# Mutations in a nanobody designed against cytochrome c

The target is cytochrome c from Thauera: MSAAIGSLCLSASAFAQVDAEEVFKENDCHKCHHATKAKKGPSLEKIAARFKTENLGTDEAIKHMTSGGKVKLTDGTEEDHKIIDSKDPQVLNAVAKWMLDR

The starting nanobody, numbered sequentially along its chain: EVQLVESGGGVVQPGGSLRLSCAASGFTLSTFGLYWYRQAAGIERELIASIGPDGNTNYVDSVKGRFTISRDNSENTMYLQMNSLRAEDTGLYYCAAEEYDPSRPFYLSSQTYWGQGTLVTVSS

Here is the predicted structure of the unmutated complex.
């Protein structure tokens, strides 16, 4: 009796949705990017409006979340921009879509 | 002092047209990205149309083909031409202006202004 190597797909419901808002919070993005008010960074509403106007997509948002360069804050100090912990394209795209859906 | 003032709202029948204006005073619109938002009762305000300093435009699907955003920098005014109006278009319409570097869309705006809103009612 040989054990067959199962190529069974796990149920789609186990991987159907990324909780993009939770990933956003776990990476502390919400500390600078409030949904509607400017804080240390622009609001998500403002970012989404600019993306729509400039015809930018999720690739630009992912590039921003993964590049980690220096940013200047309103008080003139510089910080390293947070790099999102995940490298999984499905997670990155879900977060970017959730950020821009405004 | 600095203001954005909407005008042109009113009551119109389905299928009708309205033109909204957003006039700026105390500052010059030419370097600003400009936006129309609407807010129906019980619903969050939504962006419906935008026009950048470079003239690029964007529309949400529900208004695309029916609404036209434009700007007239010589009159320091932005417009929204609304055609083929539907009951679903009823709401409070706000204009907004923000000055930002188009090459750095993730950075804080240097200036941001909002109007007080003008009411559009589409009813039979």
């Amino acid at each position: 009796m040989s054990a067959a190597i199962g190529s069974l797909c796990l149920s789609a419901s186990a991987f159907a949705q990324v909780d993009a808002e939770e990933v956003f919070k776990e990476n502390d993005c919400h500390k600078c990017h409030h949904a509607t008010k400017a804080k240390k960074g622009p609001s998500l509403e403002k970012i989404a409006a600019r993306f729509k106007t400039e015809n930018l997509g999720t690739d630009e948002a992912i590039k921003h979340m993964t590049s980690g360069g220096k940013v200047k804050l309103t008080d003139g100090t510089e910080e390293d921009h947070k790099i999102i912990d995940s490298k999984d394209p499905q997670v990155l795209n879900a977060v970017a879509k959730w950020m821009l859906d405004r | 002092e600095v203001q954005l003032v909407e005008s042109g709202g009113g009551v119109v029948q389905p299928g009708g047209s309205l033109r909204l204006s957003c006039a700026a005073s105390g500052f010059t619109l030419s370097t600003f990205g400009l936006y129309w938002y609407r807010q129906a009762a019980g619903i969050e305000r939504e962006l419906i149309a935008s026009i950048g300093p470079d003239g690029n435009t964007n529309y949400v699907d529900s208004v695309k083909g029916r609404f036209t955003i434009s700007r007239d920098n010589s009159e320091n005014t932005m417009y929204l031409q609304m055609n083929s109006l539907r009951a679903e278009d009823t709401g409070l319409y706000y204009c907004a202006a923000e000055e930002y570097d188009p090459s750095r869309p993730f950075y804080l705006s240097s200036q941001t202004y909002w109007g007080q809103g003008t009411l559009v009612t589409v009813s039979s």

All structures and effects on binding described here are computational predictions, not measurements.

Design 1. The binder bearing P102R, in CDR3, is predicted to engage the target more tightly than the starting nanobody does. With proline here, the complex cannot be modelled reliably. Arg102 lies against target Glu54 and forms a salt bridge with it, which may help settle the loop. P102R is kept, and this design becomes the parent, the best so far and the base for further mutations.

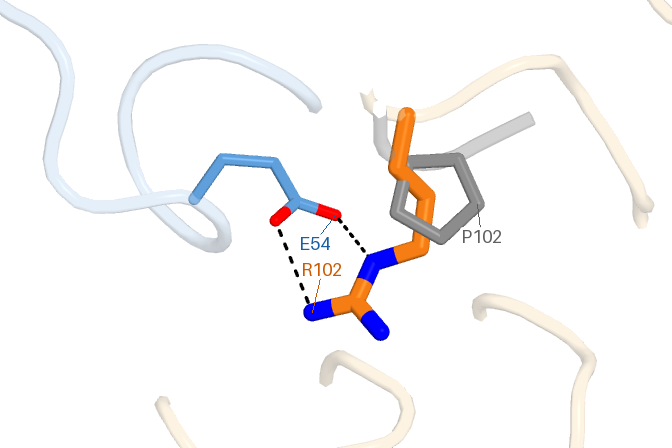
P102R beside target Glu54, with the old side chain in gray, the new one in orange and target residues in blue. The close-ups each come from a single predicted structure, whose polar contacts are dashed; some don't hold up in repeat predictions, and the text doesn't count them.

Design 2. The P105L variant, set against the parent, is a stronger predicted binder. In CDR3, Pro105 touches target Arg50, Phe51 and Leu56, with a backbone hydrogen bond to Arg50. Leucine trades the Leu56 contact for packing and a backbone hydrogen bond with target His64. Binder Ser103 also bonds to His64, and binder Phe106 reaches target Met65 and His81. Leucine plausibly frees the backbone while keeping the position nonpolar. P105L is carried forward.

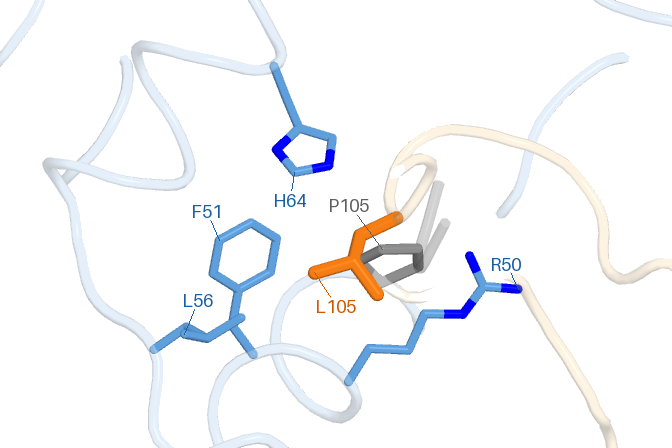
P105L with target Arg50, Phe51, Leu56 and His64.

Design 3. For N58H, in CDR2, the computed effect on binding is about neutral. Asn58 rests against target Lys52, and the larger histidine also reaches target Ala49. Contacts elsewhere are both gained and lost, perhaps cancelling out. The parent keeps Asn58.

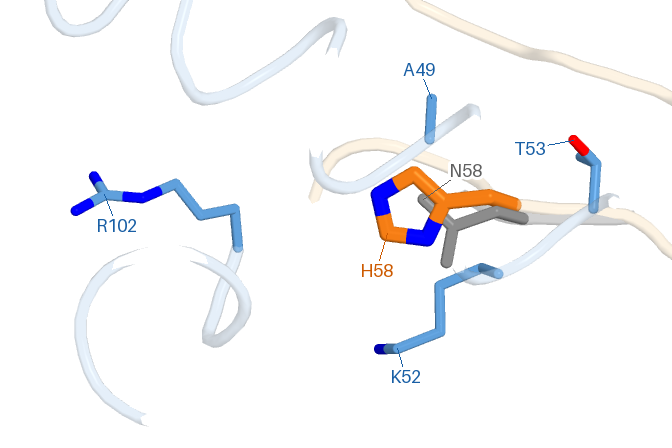
N58H with the target's Ala49, Lys52, Thr53 and Arg102.

Design 4. The binder bearing E98D+L105D, both in CDR3, is expected to hold the target far less tightly than the parent does. Glu98 forms salt bridges with target Lys46 and Arg50, while Leu105 packs against target Arg50, Phe51 and His64. The variant has no dependable binding geometry. Asp98 may be too short, and Asp105 may put a charge against an aromatic ring, but their effects cannot be separated. Neither is kept.

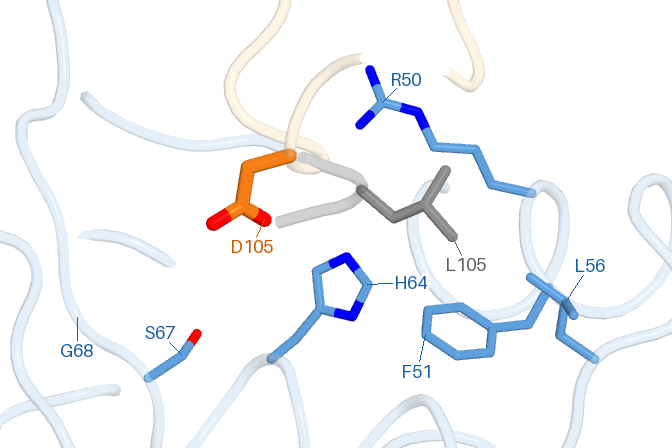
L105D laid onto the parent's pose, with target Arg50, Phe51, Leu56, His64, Ser67 and Gly68.

Design 5. The S103E+L108P variant is modelled as a stronger binder than the parent. Both positions are in CDR3. Glu103 retains serine's backbone hydrogen bond to target His64. Leu108 lies against target Lys40, Gly41 and Pro42, whereas Pro108 meets target Val71. Binder Tyr107 now packs against target Lys70 and bonds to its backbone in place of binder Arg104. Proline may stiffen a useful loop shape, although either mutation could supply the gain. Both enter the parent.

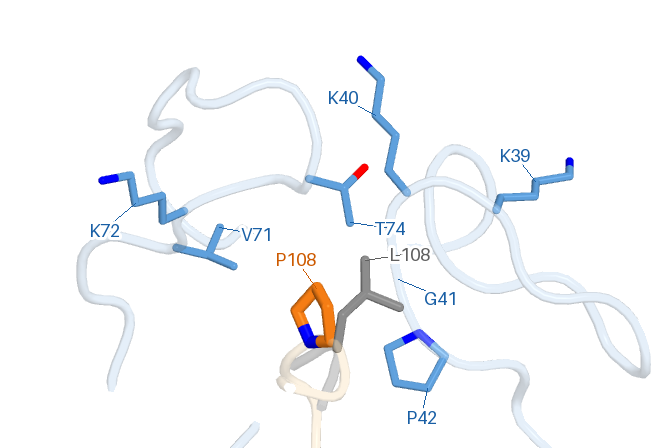
L108P with target Lys39, Lys40, Gly41, Pro42, Val71, Lys72 and Thr74.

Design 6. For Y100D, in CDR3, the predicted effect on binding is strongly unfavorable. Tyr100 lies against target Arg50 and hydrogen-bonds to target Glu54. With aspartate, the binder cannot be placed with confidence. Losing the ring and bringing a negative charge near Glu54 are both likely costs. Tyr100 stays.

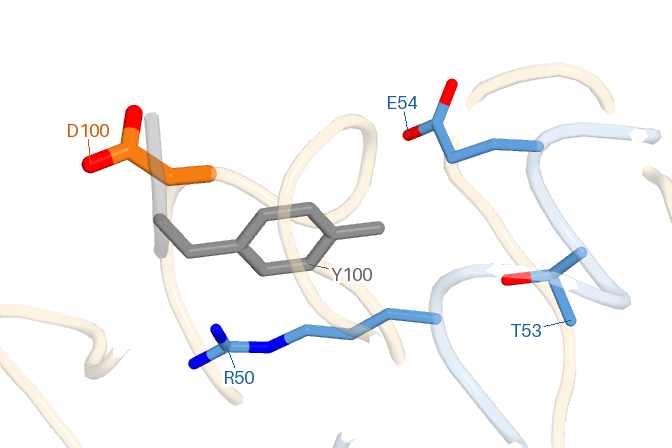
Y100D laid onto the parent's pose, with target Arg50, Thr53 and Glu54.

Design 7. The binder bearing E103S+S109D, both in CDR3, is predicted to engage the target much less tightly than the parent does. Position 103 loses its backbone hydrogen bond to target His64, as does binder Leu105. Asp109 replaces serine's hydrogen bond to target Arg50 with a salt bridge, while binder Glu98 stops packing against target Lys46. The new charge pair apparently does not make up for the losses. The parent is unchanged.

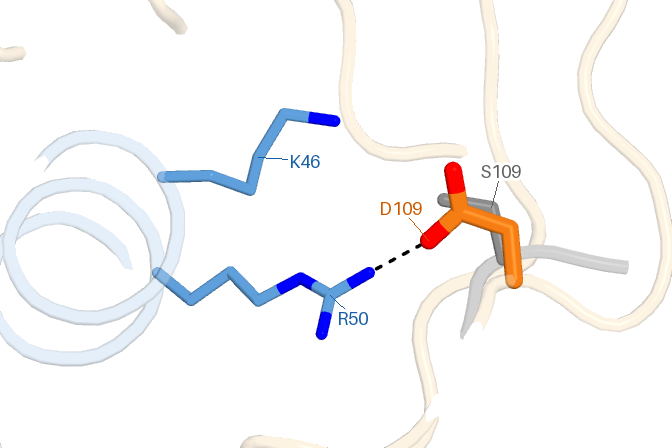
S109D with target Lys46 and Arg50.

Design 8. The R104D variant, compared with the parent, is a far weaker predicted binder. Arg104, in CDR3, only grazes target Arg50, His64 and Lys70, yet aspartate leaves no reliable model of the complex. Such light contacts do not explain so large an effect. Arg104 is retained.

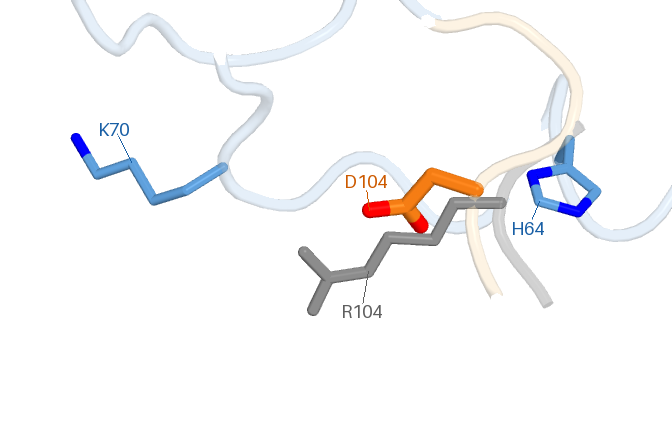
R104D with target His64 and Lys70.

Design 9. For S109D alone, the computed call on binding is strongly unfavorable. Ser109 hydrogen-bonds to target Arg50, but here aspartate hardly reaches it. Binder Tyr35 and Leu47 lose their packing against target Lys46 and Glu45, respectively, although new contacts form with target Ala49 and Thr53. This mutation is thus enough for a large loss without E103S, suggesting that the position suits a small, neutral side chain. Ser109 stays.

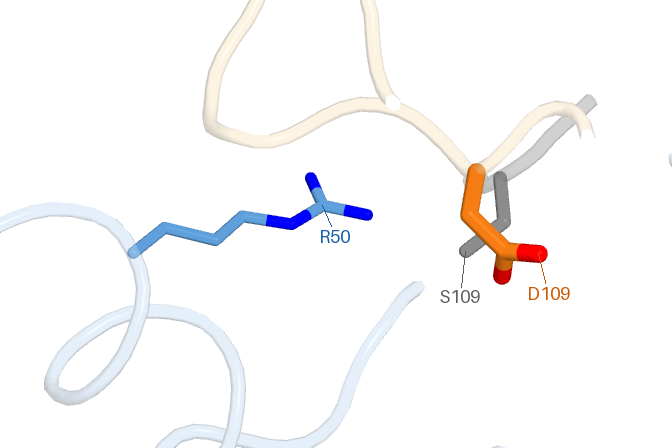
S109D beside target Arg50.

Design 10. The binder bearing Y107W, in CDR3, is expected to grip the target far less tightly than the parent does. Tyr107 makes a backbone hydrogen bond to target Arg50, bonds to the target backbone at Gly68 and Lys70, and packs against target Lys70, Val71 and His81. Tryptophan leaves the binding mode uncertain, probably because it is bulkier and lacks tyrosine's hydroxyl. The mutation is dropped.

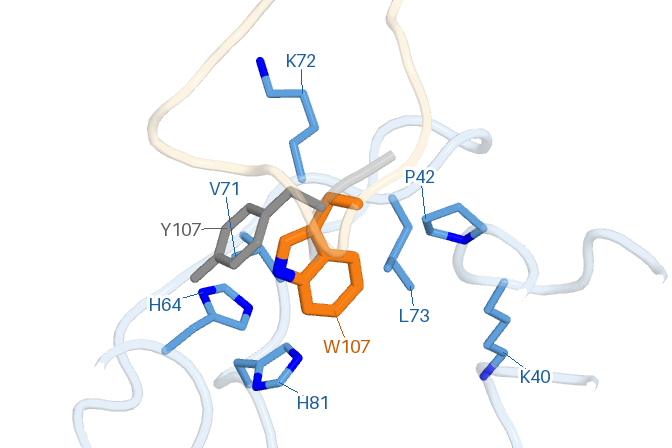
Y107W with target Lys40, Pro42, His64, Val71, Lys72, Leu73 and His81.

Design 11. The R102H variant is modelled as a much weaker binder than the parent. Arginine's packing and salt bridge with target Glu54 give way to a hydrogen bond. Binder Tyr107 also loses its bond to the target Lys70 backbone, and binder Ser109 its bond to target Arg50. Shorter and mostly uncharged, histidine seems unable to anchor CDR3 in the same way. Arg102 remains.

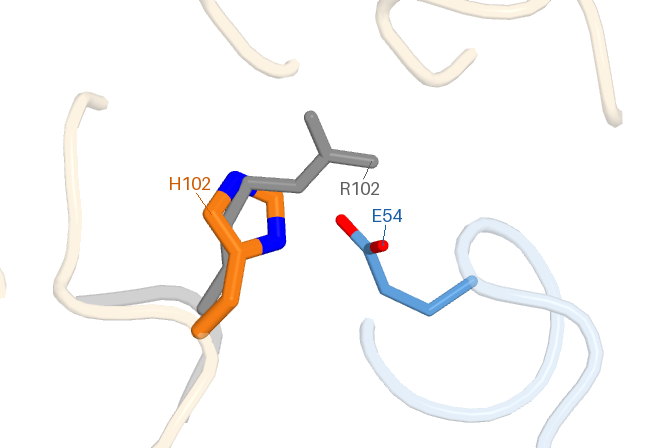
R102H beside target Glu54.

Design 12. For F106A, in CDR3, the binding prediction is strongly unfavorable. Phe106 nestles among target Ile47, Phe51, His64, Met65, His81 and Met99, a largely nonpolar group. Alanine's methyl group presumably leaves that space unfilled, and no convincing complex emerges. The parent keeps Phe106.

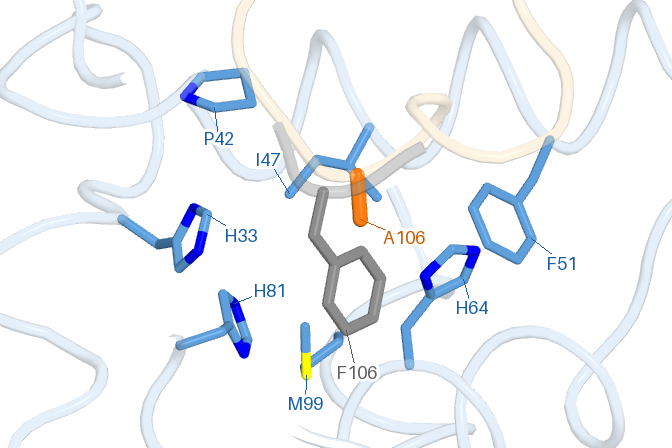
F106A with target His33, Pro42, Ile47, Phe51, His64, His81 and Met99.

Design 13. The binder bearing Y100E+L105N is predicted to engage the target far less tightly than the parent does. In the parent's CDR3, Tyr100 contacts target Arg50 and Glu54, and Leu105 packs against target Phe51, Glu54 and His64. The variant cannot be positioned reliably. Glu100 may repel Glu54, and polar Asn105 may suit Phe51 poorly, but neither is tested alone. Both are discarded.

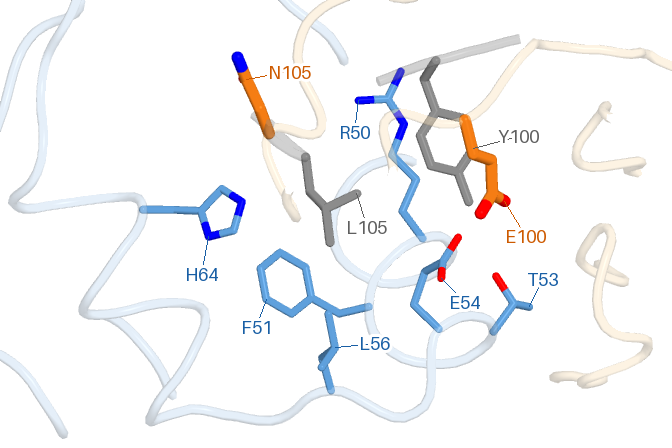
Y100E+L105N laid onto the parent's pose, with target Arg50, Phe51, Thr53, Glu54, Leu56 and His64.

Design 14. The G52N+E103S variant, set against the parent, is a weaker predicted binder. In CDR2, Gly52 only brushes target Thr53, whereas asparagine packs against it and hydrogen-bonds to its backbone and to target Glu54. In CDR3, however, positions 103 and 105 lose their backbone bonds to target His64, and Tyr100 no longer packs against target Arg50. These losses may outweigh the gains, though neither mutation can be singled out. The parent stands.

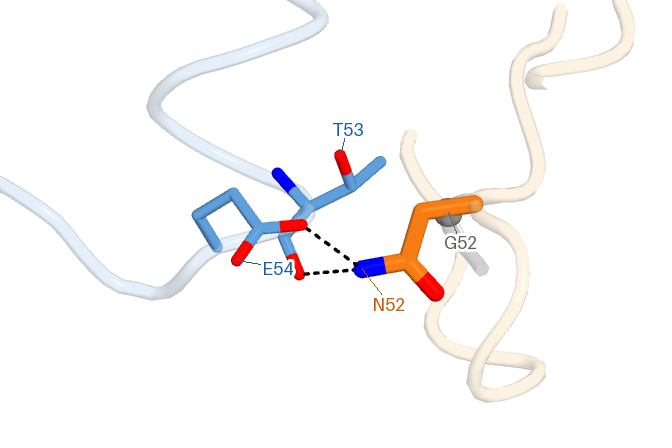
G52N with target Thr53 and Glu54.

Design 15. For E98Q, in CDR3, the computed effect on binding is strongly unfavorable. Glutamine is close to glutamate in size but cannot form its salt bridges with target Lys46 and Arg50, and the variant has no trustworthy placement on the target. This points to the negative charge as important. Glu98 stays.

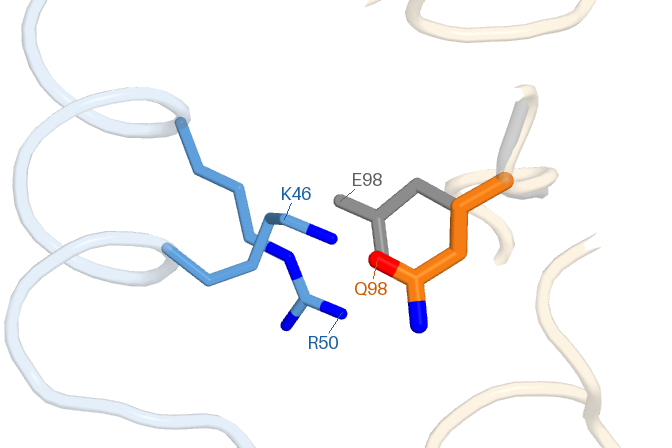
E98Q laid onto the parent's pose, with target Lys46 and Arg50.

Design 16. The binder bearing R104S is expected to hold the target much less tightly than the parent does. Serine hydrogen-bonds to target Arg50, which arginine only skims. Elsewhere, binder Tyr37 loses its hydrogen bond to target Lys46, binder Glu98 its packing there, and binder Tyr100 its bond to target Glu54. Since both aspartate and serine fare badly, Arg104 may act indirectly by supporting the shape of CDR3. It is retained.

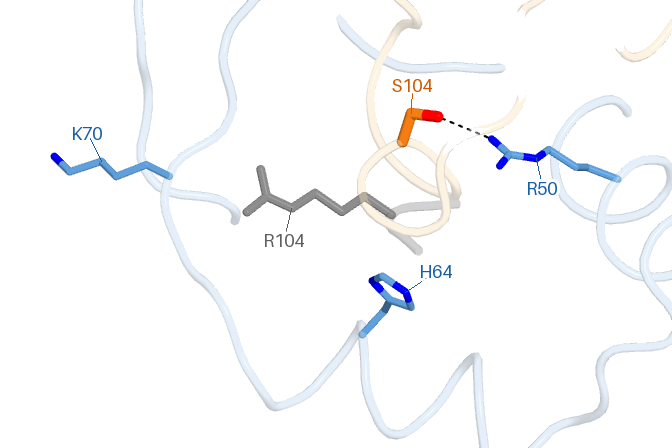
R104S with target Arg50, His64 and Lys70.

The best overall is design 5, which carries P102R+S103E+P105L+L108P and is predicted to bind far better than the starting nanobody.

Its sequence: EVQLVESGGGVVQPGGSLRLSCAASGFTLSTFGLYWYRQAAGIERELIASIGPDGNTNYVDSVKGRFTISRDNSENTMYLQMNSLRAEDTGLYYCAAEEYDRERLFYPSSQTYWGQGTLVTVSS

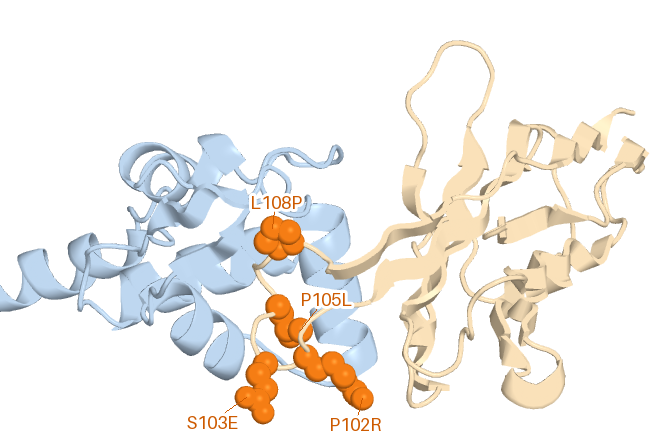
The final complex, with the target in pale blue, the binder in pale orange and the side chains that differ from the start as orange spheres.

Against this target, the predictions favor an interface carried mainly by CDR3. They favor a negative charge at binder position 98, facing target Lys46 and Arg50, and a long, positive side chain at 102, facing target Glu54. Packing is best served by leucine at 105, against target Phe51 and His64, and phenylalanine at 106, in the largely nonpolar patch around target Ile47, Met65 and Met99. Tyrosines at binder positions 100 and 107 combine packing with hydrogen bonds. Binder Glu103 and Pro108 are favored as a pair, and Arg104 and Ser109 are worth preserving, while position 58 in CDR2 accepts asparagine or histidine.

The predictions disfavor neutralizing binder Glu98, replacing Arg102 with histidine, shrinking Phe106 or enlarging Tyr107. They also disfavor aspartate at 100, 104 or 109, even with the target's positive Arg50 nearby. Polar residues at 105 look unpromising, though they appear only alongside other mutations. A new hydrogen bond or salt bridge seems to offer little when it comes at the expense of the contacts CDR3 already makes.